Client: A tryptophan on a helix stands out in this site on the target, a FAS1-like dehydratase domain-containing protein from Bacillaceae.

The target sequence is: MIDKKWIGAKTDWIPITVTSKQIEQFCQTIDEKNPLYLDKHAAKKAGYEDILLPPTYPILFWQRLKIPWLIGDFTMIQSEQSFSYKQTLIANKRYHCQIDLKKLRTRGKQQFIVHRLSIVDKDKLAATSDTTMVLRYTEE

The starting nanobody is: QVQLQESGGGLVQAGGSLRLSCAVSGITFWLSVFYWYRQAPGKQRELVAIIFPFGITNYADSAKGRFTISRDNTKNTVYLQMDNLKPEDTAVYYCNALLNGVSYWGQGTQVTVSS

Here is the predicted structure of the unmutated complex.
Amino acid sequence: MIDKKWIGAKTDWIPITVTSKQIEQFCQTIDEKNPLYLDKHAAKKAGYEDILLPPTYPILFWQRLKIPWLIGDFTMIQSEQSFSYKQTLIANKRYHCQIDLKKLRTRGKQQFIVHRLSIVDKDKLAATSDTTMVLRYTEE
Amino acid sequence: QVQLQESGGGLVQAGGSLRLSCAVSGITFWLSVFYWYRQAPGKQRELVAIIFPFGITNYADSAKGRFTISRDNTKNTVYLQMDNLKPEDTAVYYCNALLNGVSYWGQGTQVTVSS
């Protein structure tokens, strides 16, 4: 189980750059055809420096982070996510991301957890994503 | 070592149902993206369904409304429930996992739908 001492803990910040190729592959995977994600000329006409990341793309940033409190034998029995954007994320731009443990409540063999993924452009917040999780643990 | 092992294929009459399973080991299961692909003889491999971390799913048009992808984190197993099967669903079905840019494939399971 996650110890309540971890409430407020943060991962290291990691650099993230998403290439146009990665976005194209993701779009093929989800059958996304919006030219803002696929055509640099269309994105530039809309006022962006490059194609955009699809709004759900940051789910994949979780795979890049080491989360020291989220280890061991647990089962994720429920989850949901929300996203909040202060700026649109674009391809080939360097961002940094971090996850912090916002809330933790323990009830028997279950923990209710809120994590926040934060994405920054230098020192400016670009986006956040809150993930609510329910974890179940087996007895020792 | 990462292993994906499909099971649950077989012969079924049109209109029937099958449930495919993909048992997964050697990878961080809850963090992985899982796919079902299929390939009929002489055709290109095509996407059937995707399940992302945290339960977001997507389906190919041919699967929508008939197939359901799911994951059981207690058993490290991904499922494909296939209902109202048609002869054109006949193919080898492959489980695929994506984690940290690396893709892992199972050996496939044959599904044959008779008219």

How do they meet?

Consultant: That tryptophan is the target's W62, and the binder's W30, L31 and F54 gather around it. Binder F52, P53 and I56, in CDR2, cover nearby nonpolar surface, while Y35, L47, I50 and N58 lie by the target's T29 and I30. CDR3 meets target Q63. All structures and changes in binding discussed here come from computation, not measurement.

Client: The first trial is N100→R. What happens?

Consultant: It scores above the starting design. The binder's N100, in CDR3, has a backbone hydrogen bond to target Q63. Arginine keeps it, adds a hydrogen bond to the backbone of Q63 and rests against that residue, so its longer reach probably helps. This becomes the incumbent, the best design so far, on which the next mutations are made.

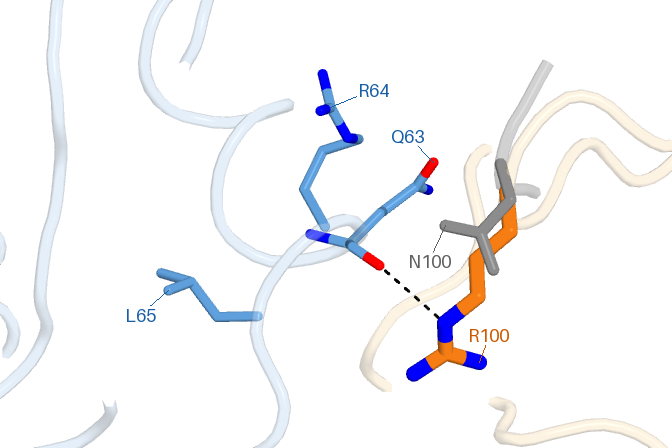
N100→R beside target Q63, R64 and L65, with the old side chain gray, the new one orange and target residues blue. In every panel, a dashed line is a polar contact in that particular model; the text counts only contacts that most of the models share.

Client: What about I50→L + N58→M + R100→K?

Consultant: Together they are predicted to improve binding, and all are carried forward. Binder position 50 shifts from target T29 to I30. M58 stays against I30 without asparagine's hydrogen bond, and K100 retains only the backbone bond to target Q63. The binder's L47 also reaches I30, F52 trades I30 for target T56, and binder D61 is no longer near the like-charged target D31. Better nonpolar cover for I30 may be the reason, but no single mutation can take the credit.

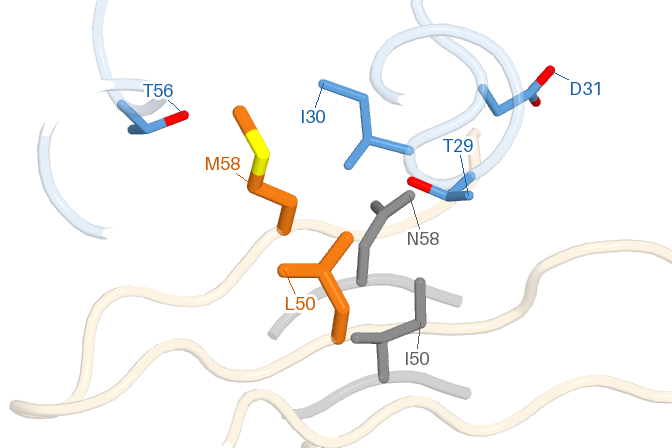
N58→M and I50→L with target T29, I30, D31 and T56.

Client: How does Y35→D + F54→S + G101→M fare?

Consultant: It scores far below the incumbent, and no reliable complex is predicted. In the incumbent, Y35 leans on target T29, G101 grazes Q63, and F54 sits in a pocket formed by target W62, M76, S79, Q81, T131 and M133. Swapping aromatic rings for small polar groups plausibly removes much of that packing, though the effects cannot be separated.

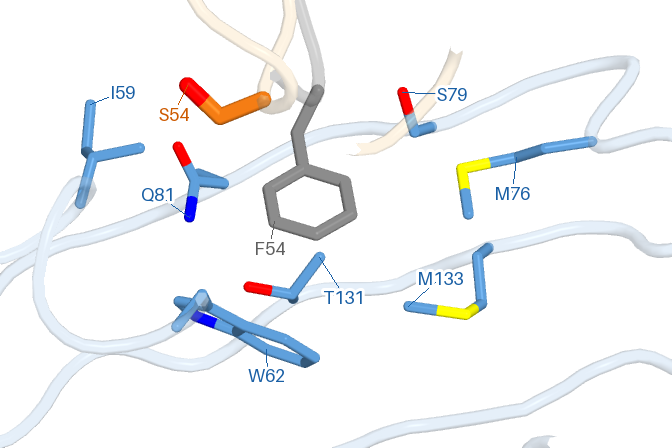
F54→S, laid onto the earlier design's pose, among target I59, W62, M76, S79, Q81, T131 and M133.

Client: And L50→K alone?

Consultant: This is expected to be a much weaker binder. Lysine lies against target T29, where leucine lay against I30. Binder F52 moves from target T56 to L60, and binder I56 loses target F83. A charged group probably fits poorly in this nonpolar cluster and unsettles its neighbours.

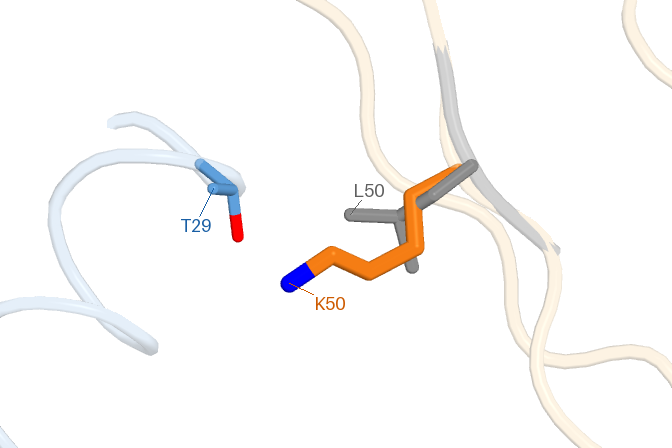
L50→K near target T29, with the old binder laid onto the new pose.

Client: What does I56→L do?

Consultant: It scores about level with the incumbent, so isoleucine stays. Leucine keeps the contact with target I59 and exchanges F83 for T56, which looks like an even trade between similar side chains.

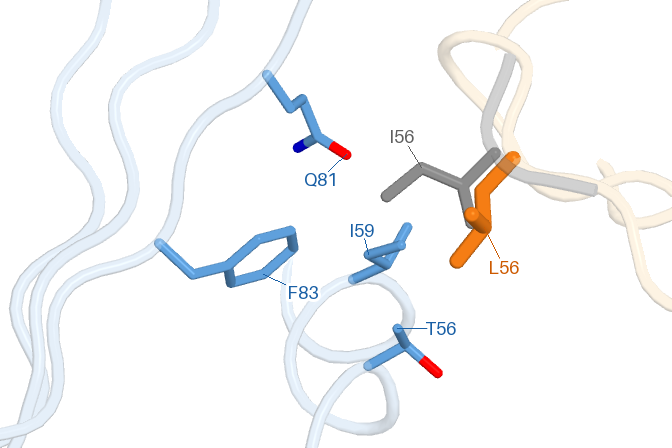
I56→L with target T56, I59, Q81 and F83.

Client: How about Y35→R + F52→L + F54→K?

Consultant: That design is far inferior by the score. It has no dependable placement on the target, so its new contacts are unknown. It removes the rings that meet target T29, the F26, T56 and I59 surface, and the W62 pocket. Burying lysine beside the pocket's methionines is likely costly, but any of the mutations could contribute.

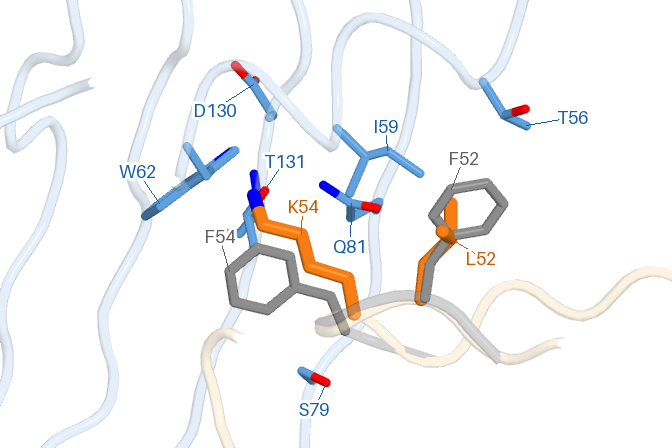
F54→K and F52→L, laid onto the earlier design's pose, with target T56, I59, W62, S79, Q81, D130 and T131.

Client: What comes of L31→N + F54→Y + L99→S?

Consultant: The set is predicted to impair binding severely, and how the variant would dock is uncertain. Binder L31 normally touches target W62 and Q63, and L99 also touches Q63, so polar replacements may sacrifice that packing. Tyrosine keeps the ring at 54 but adds a hydroxyl that the pocket may not accommodate, although this trial does not isolate it.

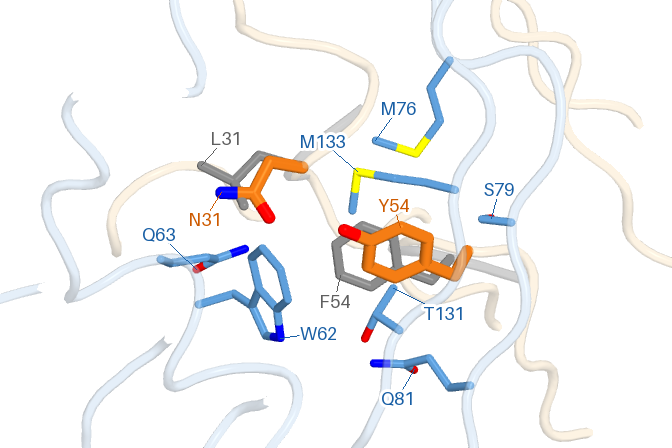
F54→Y and L31→N, laid onto the earlier design's pose, with target W62, Q63, M76, S79, Q81, T131 and M133.

Client: What is the result for L50→R?

Consultant: It scores far below the incumbent. Arginine leaves target I30 to lie against T29 and hydrogen-bond to it. Binder L47 loses I30 too, F52 and I56 change contacts as they do with lysine, and D61 is again close to target D31. Both positive residues fare badly here, suggesting that a new hydrogen bond cannot repay the disrupted nonpolar packing.

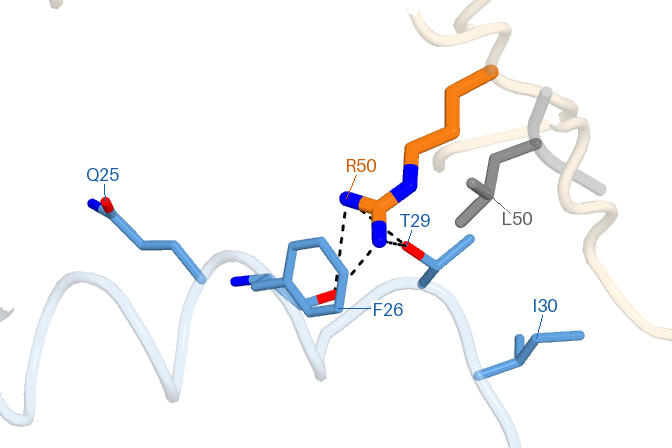
L50→R with target Q25, F26, T29 and I30.

Client: And the trial with V33→Y + F54→Q + M58→H?

Consultant: A much weaker binder is expected, with no trustworthy bound arrangement. Binder V33 only brushes target L60 and Q63, and tyrosine might crowd them. The other mutations put more polar groups where F54 fills the W62 pocket and M58 covers target I30. Which matters most is unresolved.

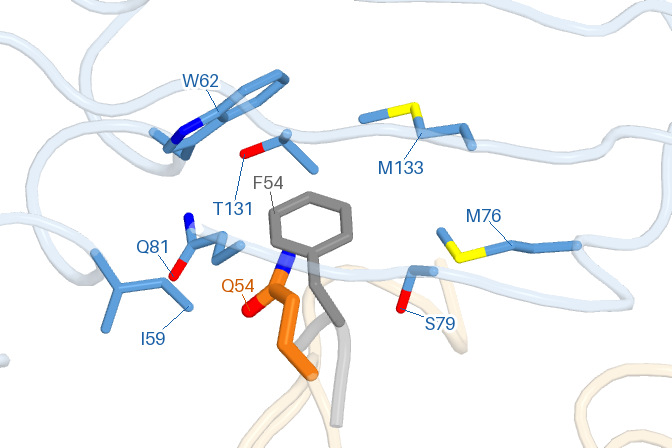
F54→Q with target I59, W62, M76, S79, Q81, T131 and M133.

Client: What about F54→M by itself?

Consultant: By the score it is greatly inferior. Methionine keeps the backbone hydrogen bond to target S79 and still touches W62, M76, T131 and M133, but no longer packs against S79 or Q81. Binder F52 also slips from target T56 to L60. Here position 54 is isolated, and being hydrophobic is apparently not enough: the pocket seems to prefer a broad, rigid ring.

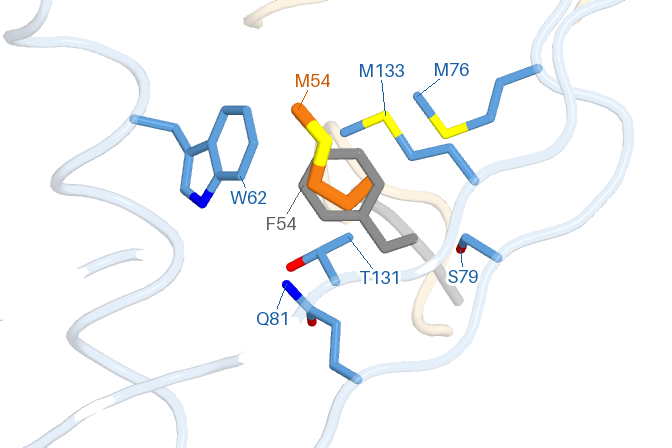
F54→M with target W62, M76, S79, Q81, T131 and M133.

Client: How does S103→H compare?

Consultant: It is superior by the score and becomes the incumbent. Serine at this CDR3 position has no consistent contact with the target, whereas histidine reaches T29. That added packing seems to outweigh binder I56 losing touch with target I59.

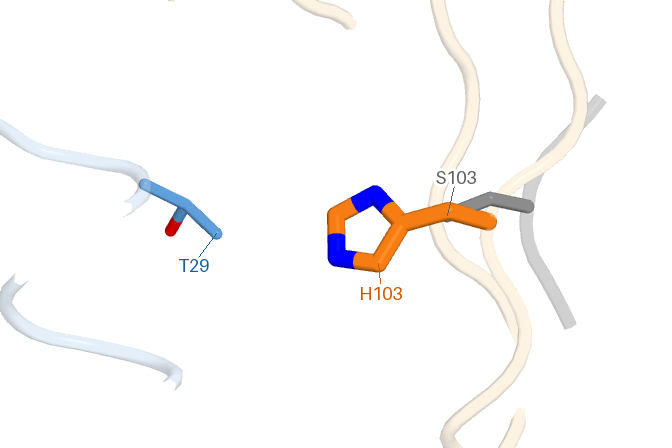
S103→H beside target T29.

Client: What happens with P53→R?

Consultant: It is predicted to impair binding greatly, and the variant has no convincing docked position. The binder's proline sits against target I59, between F52 and F54. It probably holds the CDR2 turn that presents both rings, while arginine brings flexibility, bulk and charge to a nonpolar spot.

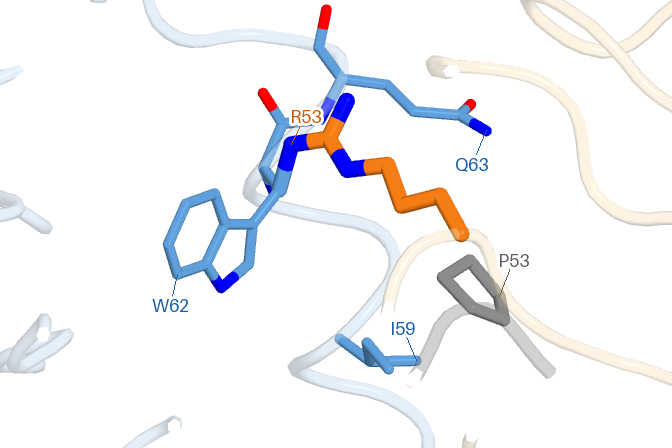
P53→R with target I59, W62 and Q63.

Client: And G101→N?

Consultant: Predicted binding is essentially unchanged, and the incumbent stands. Glycine skims target Q63 and asparagine skims target Q22, so neither appears to contribute much.

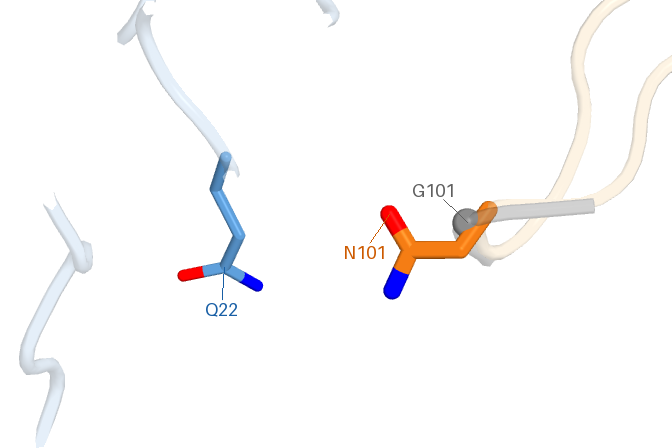
G101→N near target Q22.

Client: What does L98→Y give?

Consultant: It scores on a par with the incumbent and is not kept. The backbone hydrogen bond to target Q63 survives, and the ring adds contact with target L60. The contacts do not explain why that brings no gain.

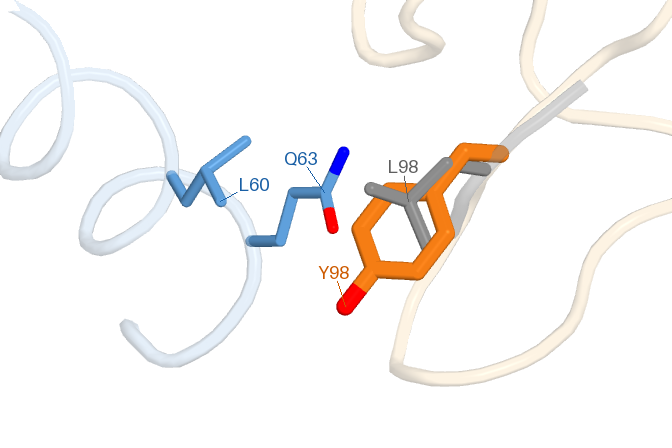
L98→Y with target L60 and Q63.

Client: How does S32→A turn out?

Consultant: It is neither clearly superior nor inferior by the score, so serine remains. Either side chain makes only glancing contact with target Q63, suggesting that the hydroxyl matters little.

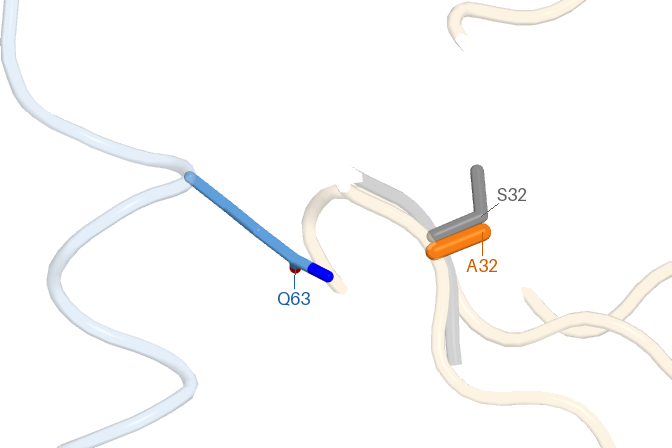
S32→A beside target Q63.

Client: Which design is best overall?

Consultant: The one carrying I50→L + N58→M + N100→K + S103→H. It scores far above the start, and its interface is predicted with confidence.

Its sequence is: QVQLQESGGGLVQAGGSLRLSCAVSGITFWLSVFYWYRQAPGKQRELVALIFPFGITMYADSAKGRFTISRDNTKNTVYLQMDNLKPEDTAVYYCNALLKGVHYWGQGTQVTVSS

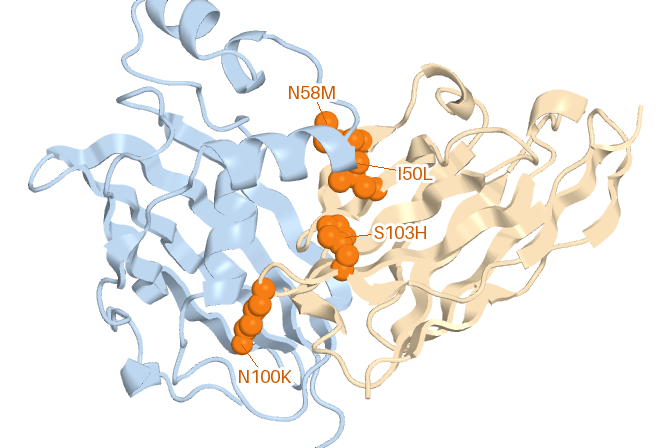
The whole final complex, with the target pale blue, the binder pale orange and side chains that differ from the start as orange spheres.

Client: So what does this target want from a binder?

Consultant: The predictions favor a largely nonpolar CDR2, with phenylalanine at 54 in the target's W62 pocket, proline at 53 against target I59, and leucine at 50 on target I30, joined there by binder L47 and M58. The binder's W30, L31 and F52 extend this surface, though no trial tests them singly.

Around it, the predictions favor histidine at 103 against target T29, which also hydrogen-bonds with binder Y35 and Y37. Target Q63 is held by backbone hydrogen bonds from binder positions 31, 98 and 100, and a long arginine or lysine appears to suit 100. Binder positions 32, 56, 98 and 101 tolerate the substitutions tried, without gain.

The things to avoid, by these predictions, are positive charge at 50, arginine in place of the proline at 53, and giving up phenylalanine at 54, even for another hydrophobic residue such as methionine.